The target is a TIR domain-containing protein from Streptomyces, and the sequence used here may be a single domain of it.

Target sequence: MKYFVSYARRDNSPEHLQEISSFLGQTGRVYIDDLEIHDHGADRVRIVVDALAEADVFIAVQSRNYLSTEWTKWELAKALHDKIEVMALLPNWEFARWGTRQWPWPVNYVHARAISAPSMQPTLP

The binder is a nanobody of 124 residues, with this starting sequence: EVQLVESGGGLVQPGGSLRLSCAASGFTIEFSFVSWVRQAPGKGLEWIGRIDFLGGINYNPSLKSLVTISRDNSKNTLYLQMNSLRAEDTATYYCAKHGGREASTPGIEGIAYWGQGTTVTVSS

Residues are numbered sequentially along each chain, not by an antibody scheme. The site on the target combines helical residues (E19, S22, F23, Q26, T27), strand residues (Y3, V57, M87, W93, E94, F95, R97) and the loop residues M1 and N92.

Each round alters the best design so far, called the template. All the structures described, like every gain, loss or tie in binding, are computed rather than measured.

## Round 1: L54A

In the binder's CDR2, L54 rests against target M1, Y3 and V57, and L54A trims it to a methyl group. Relative to the template, the variant is predicted to bind about the same.

A54 keeps target M1 and Y3 but loses V57, while binder F33 and F53 pick up target F23 and L24, respectively. These gains may offset the loss. The starting design remains the template.

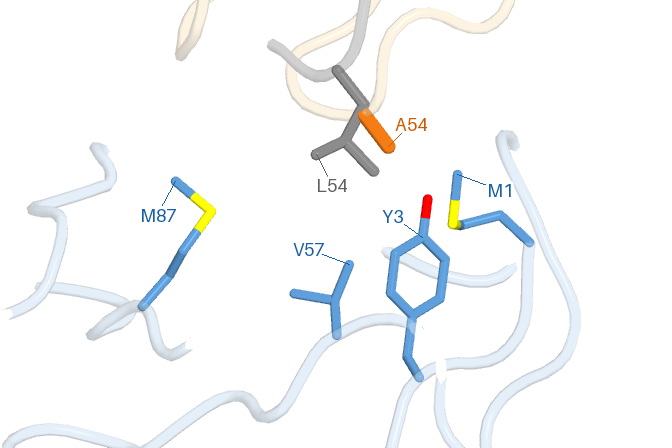
L54A beside target M1, Y3, V57 and M87, with the old side chain gray, the new one orange and target residues blue. Each close-up shows one of several predicted models, with close polar atoms joined by dashes; the text counts only contacts that most of the models share.

## Round 2: G99H and S104T

Both changes fall in CDR3. Binder G99 grazes target E94, while S104 hydrogen-bonds to the backbone of target F23 and lies against F23 and Q26. With G99H and S104T, the binder is expected to grip the target far less well.

No reliable complex emerges, so the new contacts are unknown. Threonine's extra methyl could disturb the hydrogen bond, or histidine could crowd the loop.

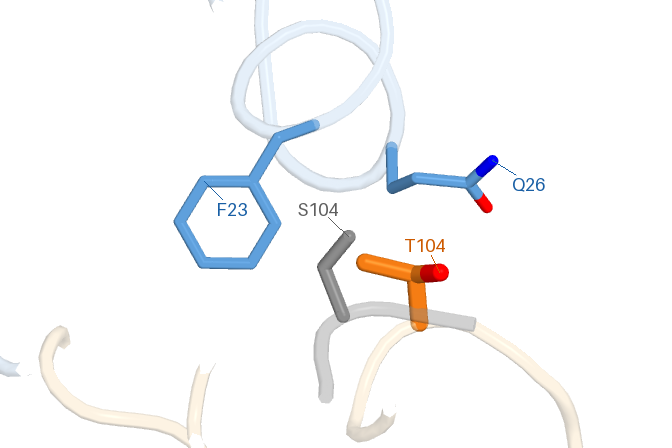
S104T with target F23 and Q26.

## Round 3: A103G and S104T

S104T is now paired with A103G, which removes a methyl group lying at the edge of target F23. These changes greatly weaken predicted binding.

The binder's placement is again uncertain. Suspicion falls on the shared S104T, but it is never tested alone, and glycine may itself loosen CDR3.

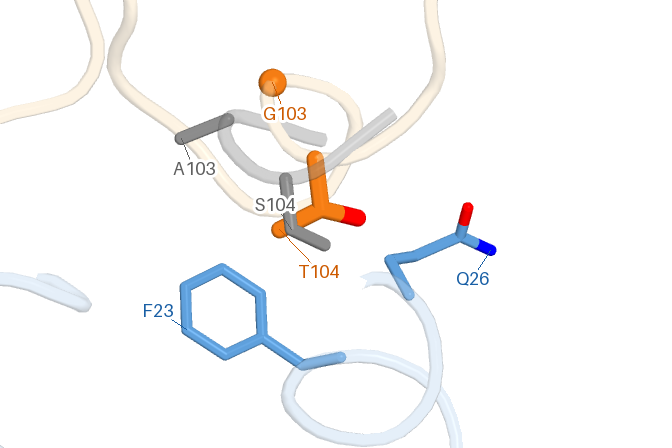
A103G and S104T near target F23 and Q26.

## Round 4: E30R and G99L

E30R reverses the charge of a CDR1 residue that forms a salt bridge with target R97, and G99L adds bulk near target E94. Computed binding falls far below the template's.

The variant has no dependable pose. Repulsion between the arginines is a plausible cause, as is a lack of room for leucine.

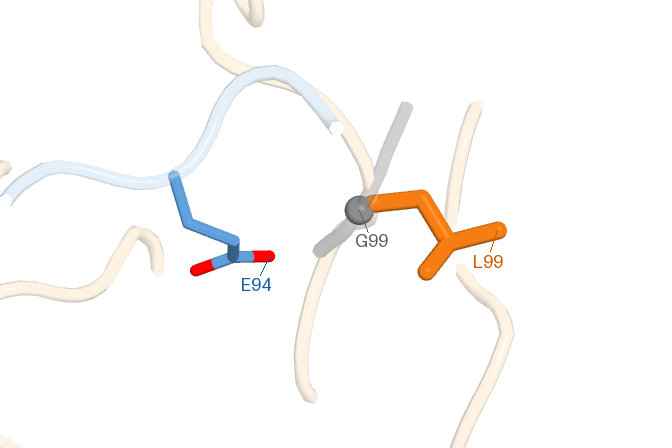
G99L next to target E94.

## Round 5: D52F and L54A

In CDR2, D52F replaces an aspartate lying against target T27, and L54A again shortens the leucine at target M1, Y3 and V57. Compared with the template, this pair is predicted to bind better.

F52 still meets target T27, and A54 retains only M1. Since L54A alone is neutral, D52F probably supplies the gain: a ring can cover threonine's methyl group without the cost of burying a charge. Both changes enter the template.

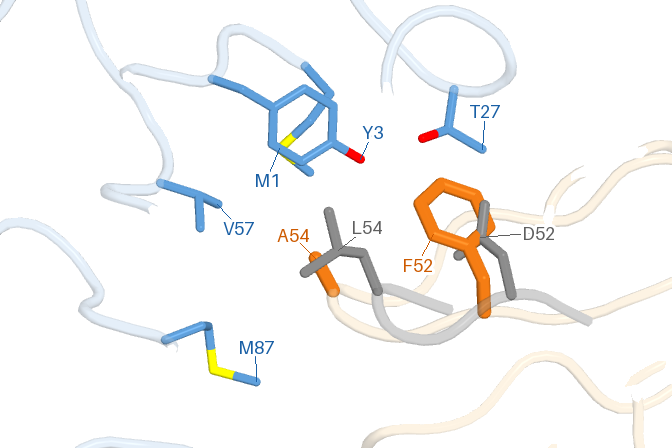
D52F and L54A with target M1, Y3, T27, V57 and M87.

## Round 6: F53L

Binder F53, in CDR2, nestles among target Y3, M87 and F95. With F53L, the modelled hold on the target is far weaker.

The leucine cannot be placed with confidence. It is still hydrophobic, which suggests that this patch of aromatics and methionine needs the reach or flat face of a ring.

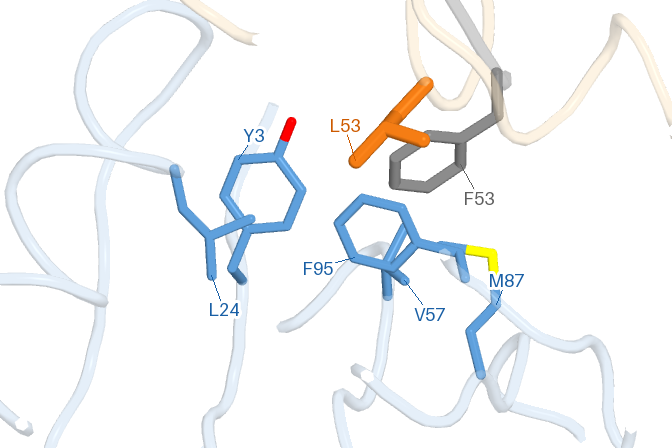
F53L among target Y3, L24, V57, M87 and F95.

## Round 7: K97Y

Binder K97, in CDR3, forms a salt bridge with target E94. Introducing K97Y sharply weakens predicted binding.

No clear binding mode remains. Neutral tyrosine cannot replace the charge pair, and its ring may also fit poorly at the base of the loop.

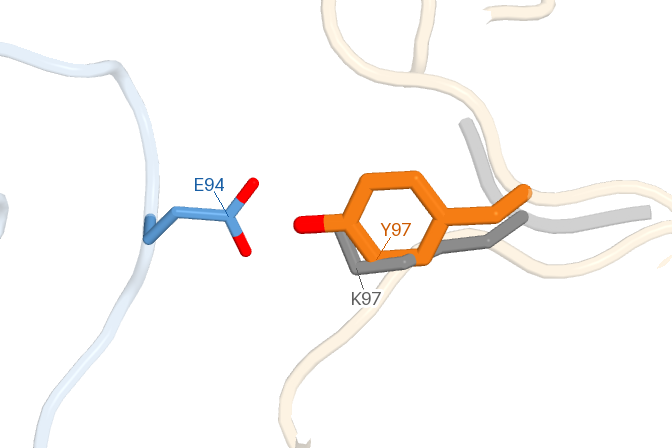
K97Y beside target E94.

## Round 8: F33L

F33L removes a CDR1 ring that lies against target F23 and F95 in the current template. Expected binding drops steeply.

The geometry of the complex is unresolved. As at binder position 53, leucine may be a poor substitute for packing between aromatic rings.

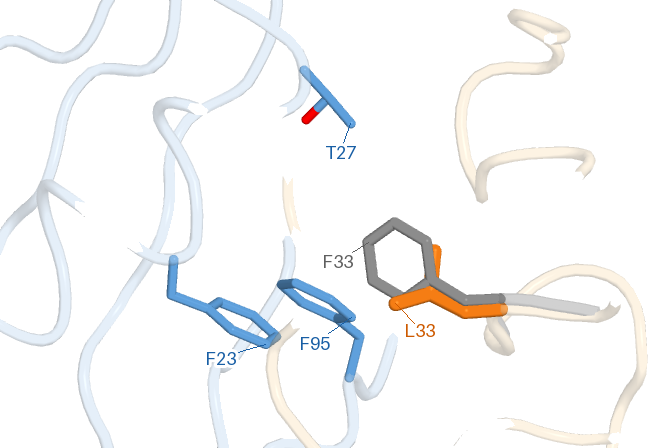
F33L with target F23, T27 and F95.

## Round 9: S104L and T105Y

S104L replaces the serine bonded to the backbone of target F23, and T105Y enlarges a CDR3 neighbor that only brushes target Q26. Relative to the template, the variant is predicted to bind far worse.

Neither new side chain has a trustworthy position. Leucine's bulk and lack of a hydroxyl could explain the loss, although tyrosine may contribute.

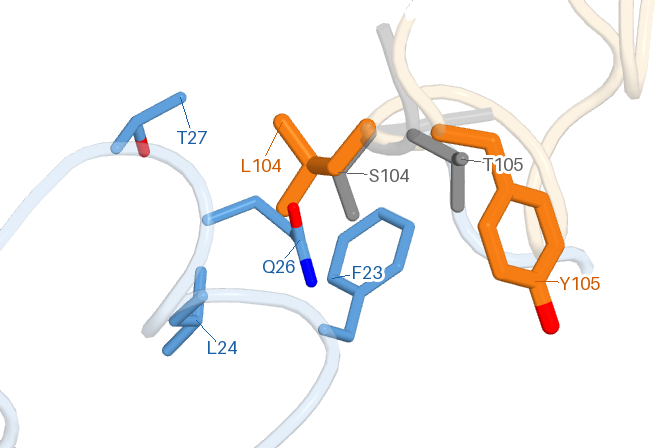
S104L and T105Y near target F23, L24, Q26 and T27.

## Round 10: A103I and S104V

Binder A103 and S104 both sit against target F23 in this template. With A103I and S104V, the computed grip is much poorer.

No convincing complex forms. Both replacements branch close to the backbone and may keep CDR3 away from the helix, and valine's side chain offers no hydrogen bond.

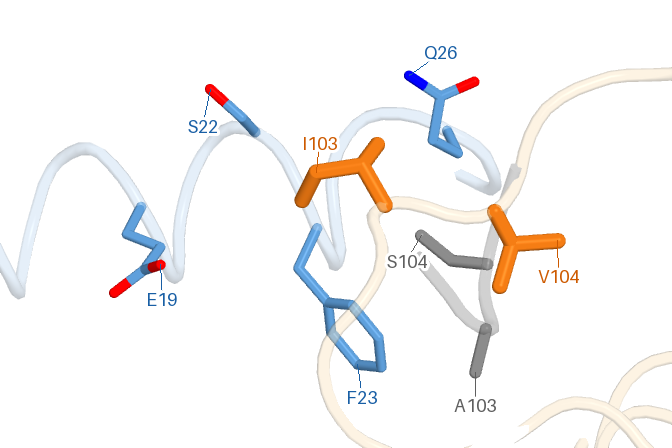
A103I and S104V with target E19, S22, F23 and Q26.

## Round 11: F31L and A54V

F31L alters a CDR1 residue resting on target M87 and R97, while A54V enlarges the CDR2 residue touching target M1. Together they strengthen predicted binding.

L31 and V54 keep those same partners, so the contacts do not explain the gain. A subtly better hydrophobic fit is possible at either position. Both changes are carried forward.

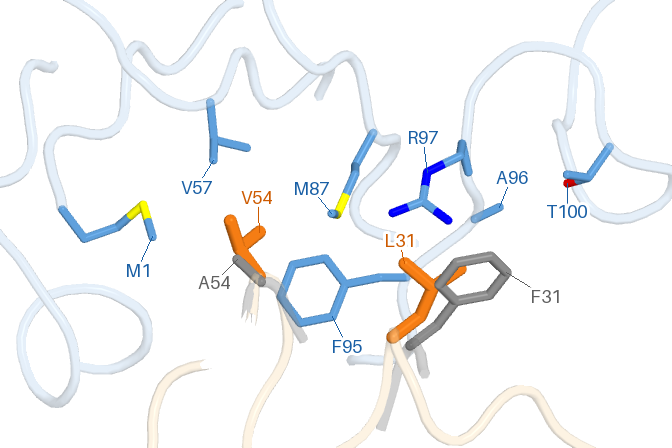
F31L and A54V amid target residues including M1, V57, M87, F95 and R97.

## Round 12: R50E and V54E

R50E and V54E put acids into CDR2, where R50 skims target Q26 and T27 and V54 contacts target M1. Modelled binding is far down on the template's.

The binder finds no well-defined position. Leucine, alanine and valine are all accepted at position 54, so a charge may be unwelcome on this largely nonpolar patch. The reversal at position 50 could also be responsible.

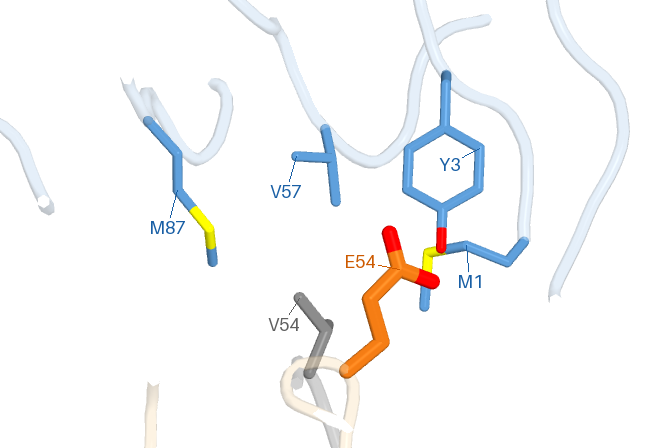
V54E near target M1, Y3, V57 and M87.

## Round 13: F33N and P106L

Binder F33 now leans on target T27, and P106 in CDR3 makes marginal contact with target Q26. Against the template, the variant with F33N and P106L is expected to bind far worse.

Its interface cannot be read reliably. Loss of the ring would agree with round 8, but removing proline may also reshape CDR3.

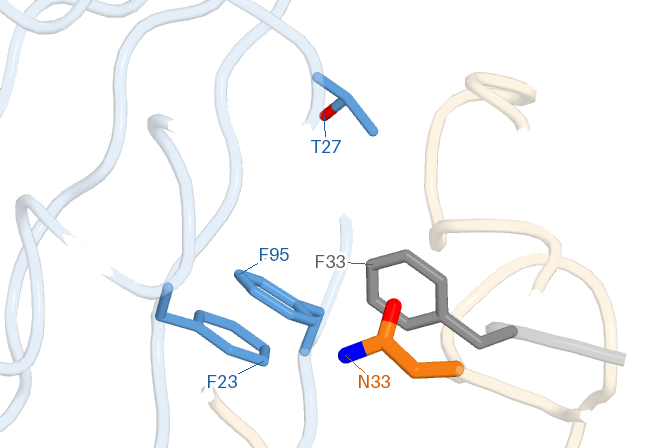
F33N with target F23, T27 and F95.

## Round 14: E30D and G100W

E30D shortens the acid paired with target R97. G100W places a large ring in CDR3 where glycine lightly touches target F23, N92, W93 and E94. With both, the binder is predicted to hold the target far more weakly.

There is no settled pose to inspect. Aspartate may fall short of the arginine, or tryptophan may overfill a narrow space.

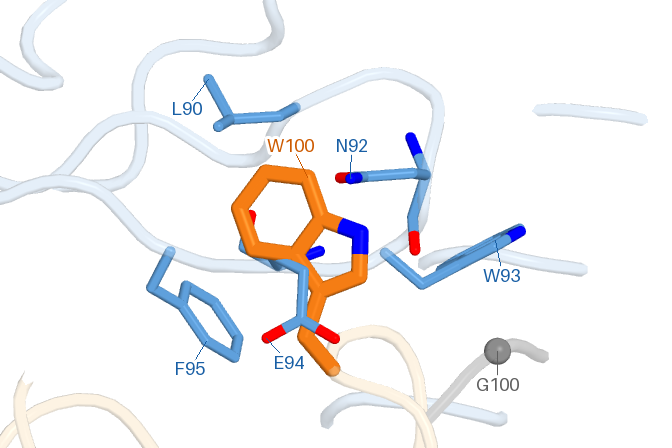
G100W beside target L90, N92, W93, E94 and F95.

## Round 15: H98Q

H98, in the binder's CDR3, has only a glancing contact with target E94. H98Q weakens computed binding, though less severely than the earlier losses.

Q98 touches E94 just as lightly, so the contacts offer no explanation. Histidine may help support the loop's shape.

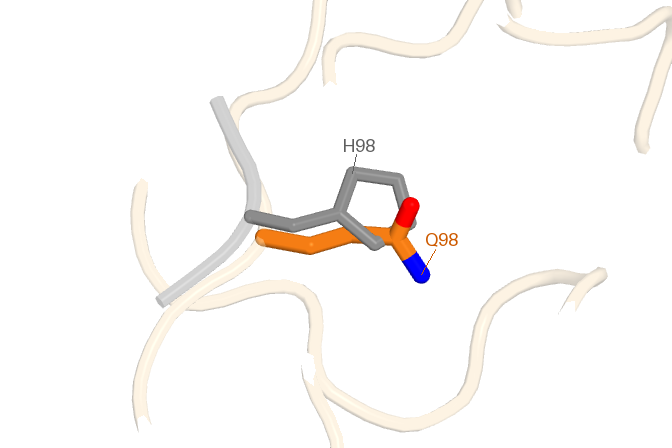
Close-up of H98Q in the binder.

## Round 16: H98K and S104W

H98K puts a positive charge near target E94, and S104W replaces the small serine against target F23 and Q26. Predicted binding is down by a wide margin.

The arrangement of the partners is uncertain. Tryptophan probably cannot fit where serine does, although round 15 suggests that losing histidine also has a cost.

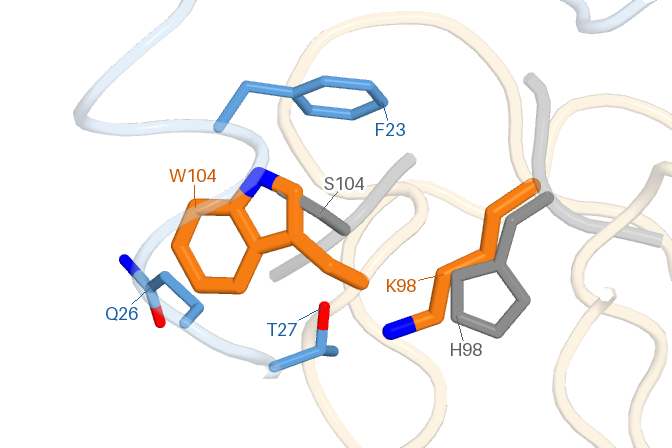
H98K and S104W with target F23, Q26 and T27.

## Round 17: T105K

Binder T105 has no persistent target contact in this template, and T105K gives it a long, positively charged side chain. Relative to the template, the variant is predicted to bind far better.

K105 only grazes target Q26, while binder F33 regains contact with target F23. No new salt bridge appears, so the benefit may be indirect, perhaps a better seating of the loops. The change is kept.

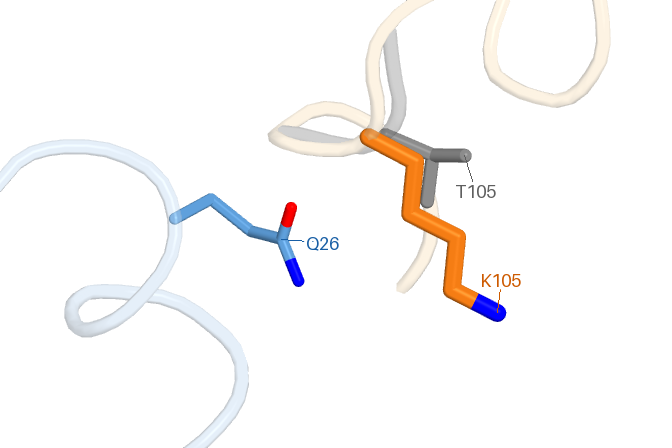
T105K next to target Q26.

## What the target wants from a binder

The best design overall comes from round 17. It differs from the start by F31L, D52F, L54V and T105K, has a confidently modelled interface, and is predicted to bind far better.

Final sequence: EVQLVESGGGLVQPGGSLRLSCAASGFTIELSFVSWVRQAPGKGLEWIGRIFFVGGINYNPSLKSLVTISRDNSKNTLYLQMNSLRAEDTATYYCAKHGGREASKPGIEGIAYWGQGTTVTVSS

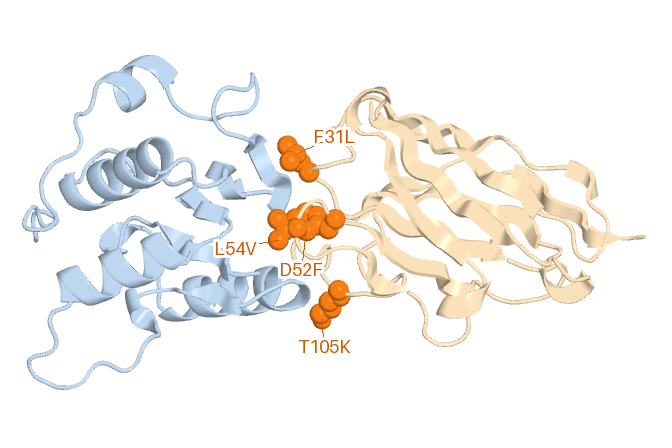
The final complex, with the target pale blue, the binder pale orange and side chains that differ from the start as orange spheres.

The predictions favor an aromatic center, with binder F33 on target F23 and T27, F52 on T27 and F95, and F53 on M87 and F95. Leucine is a poor replacement at binder positions 33 and 53. Aliphatic side chains suit the flanks, where binder L31 meets target M87 and R97, and V54 meets M1 and Y3.

Around this center, the favored design matches charges: binder E30 with target R97, binder K97 with target E94, and binder R101 with target E19. R101 also lies against target W93, though it is never varied.

In CDR3, the predictions favor histidine over glutamine at 98, lysine at 105, and small residues at 99, 100, 103 and 104, especially the serine that bonds to the backbone of target F23. The case for small residues rests on paired changes and is therefore less direct. On this computed evidence, a designer should avoid crowding that stretch, removing the central rings, breaking the salt bridges, or making binder positions 50 and 54 acidic together.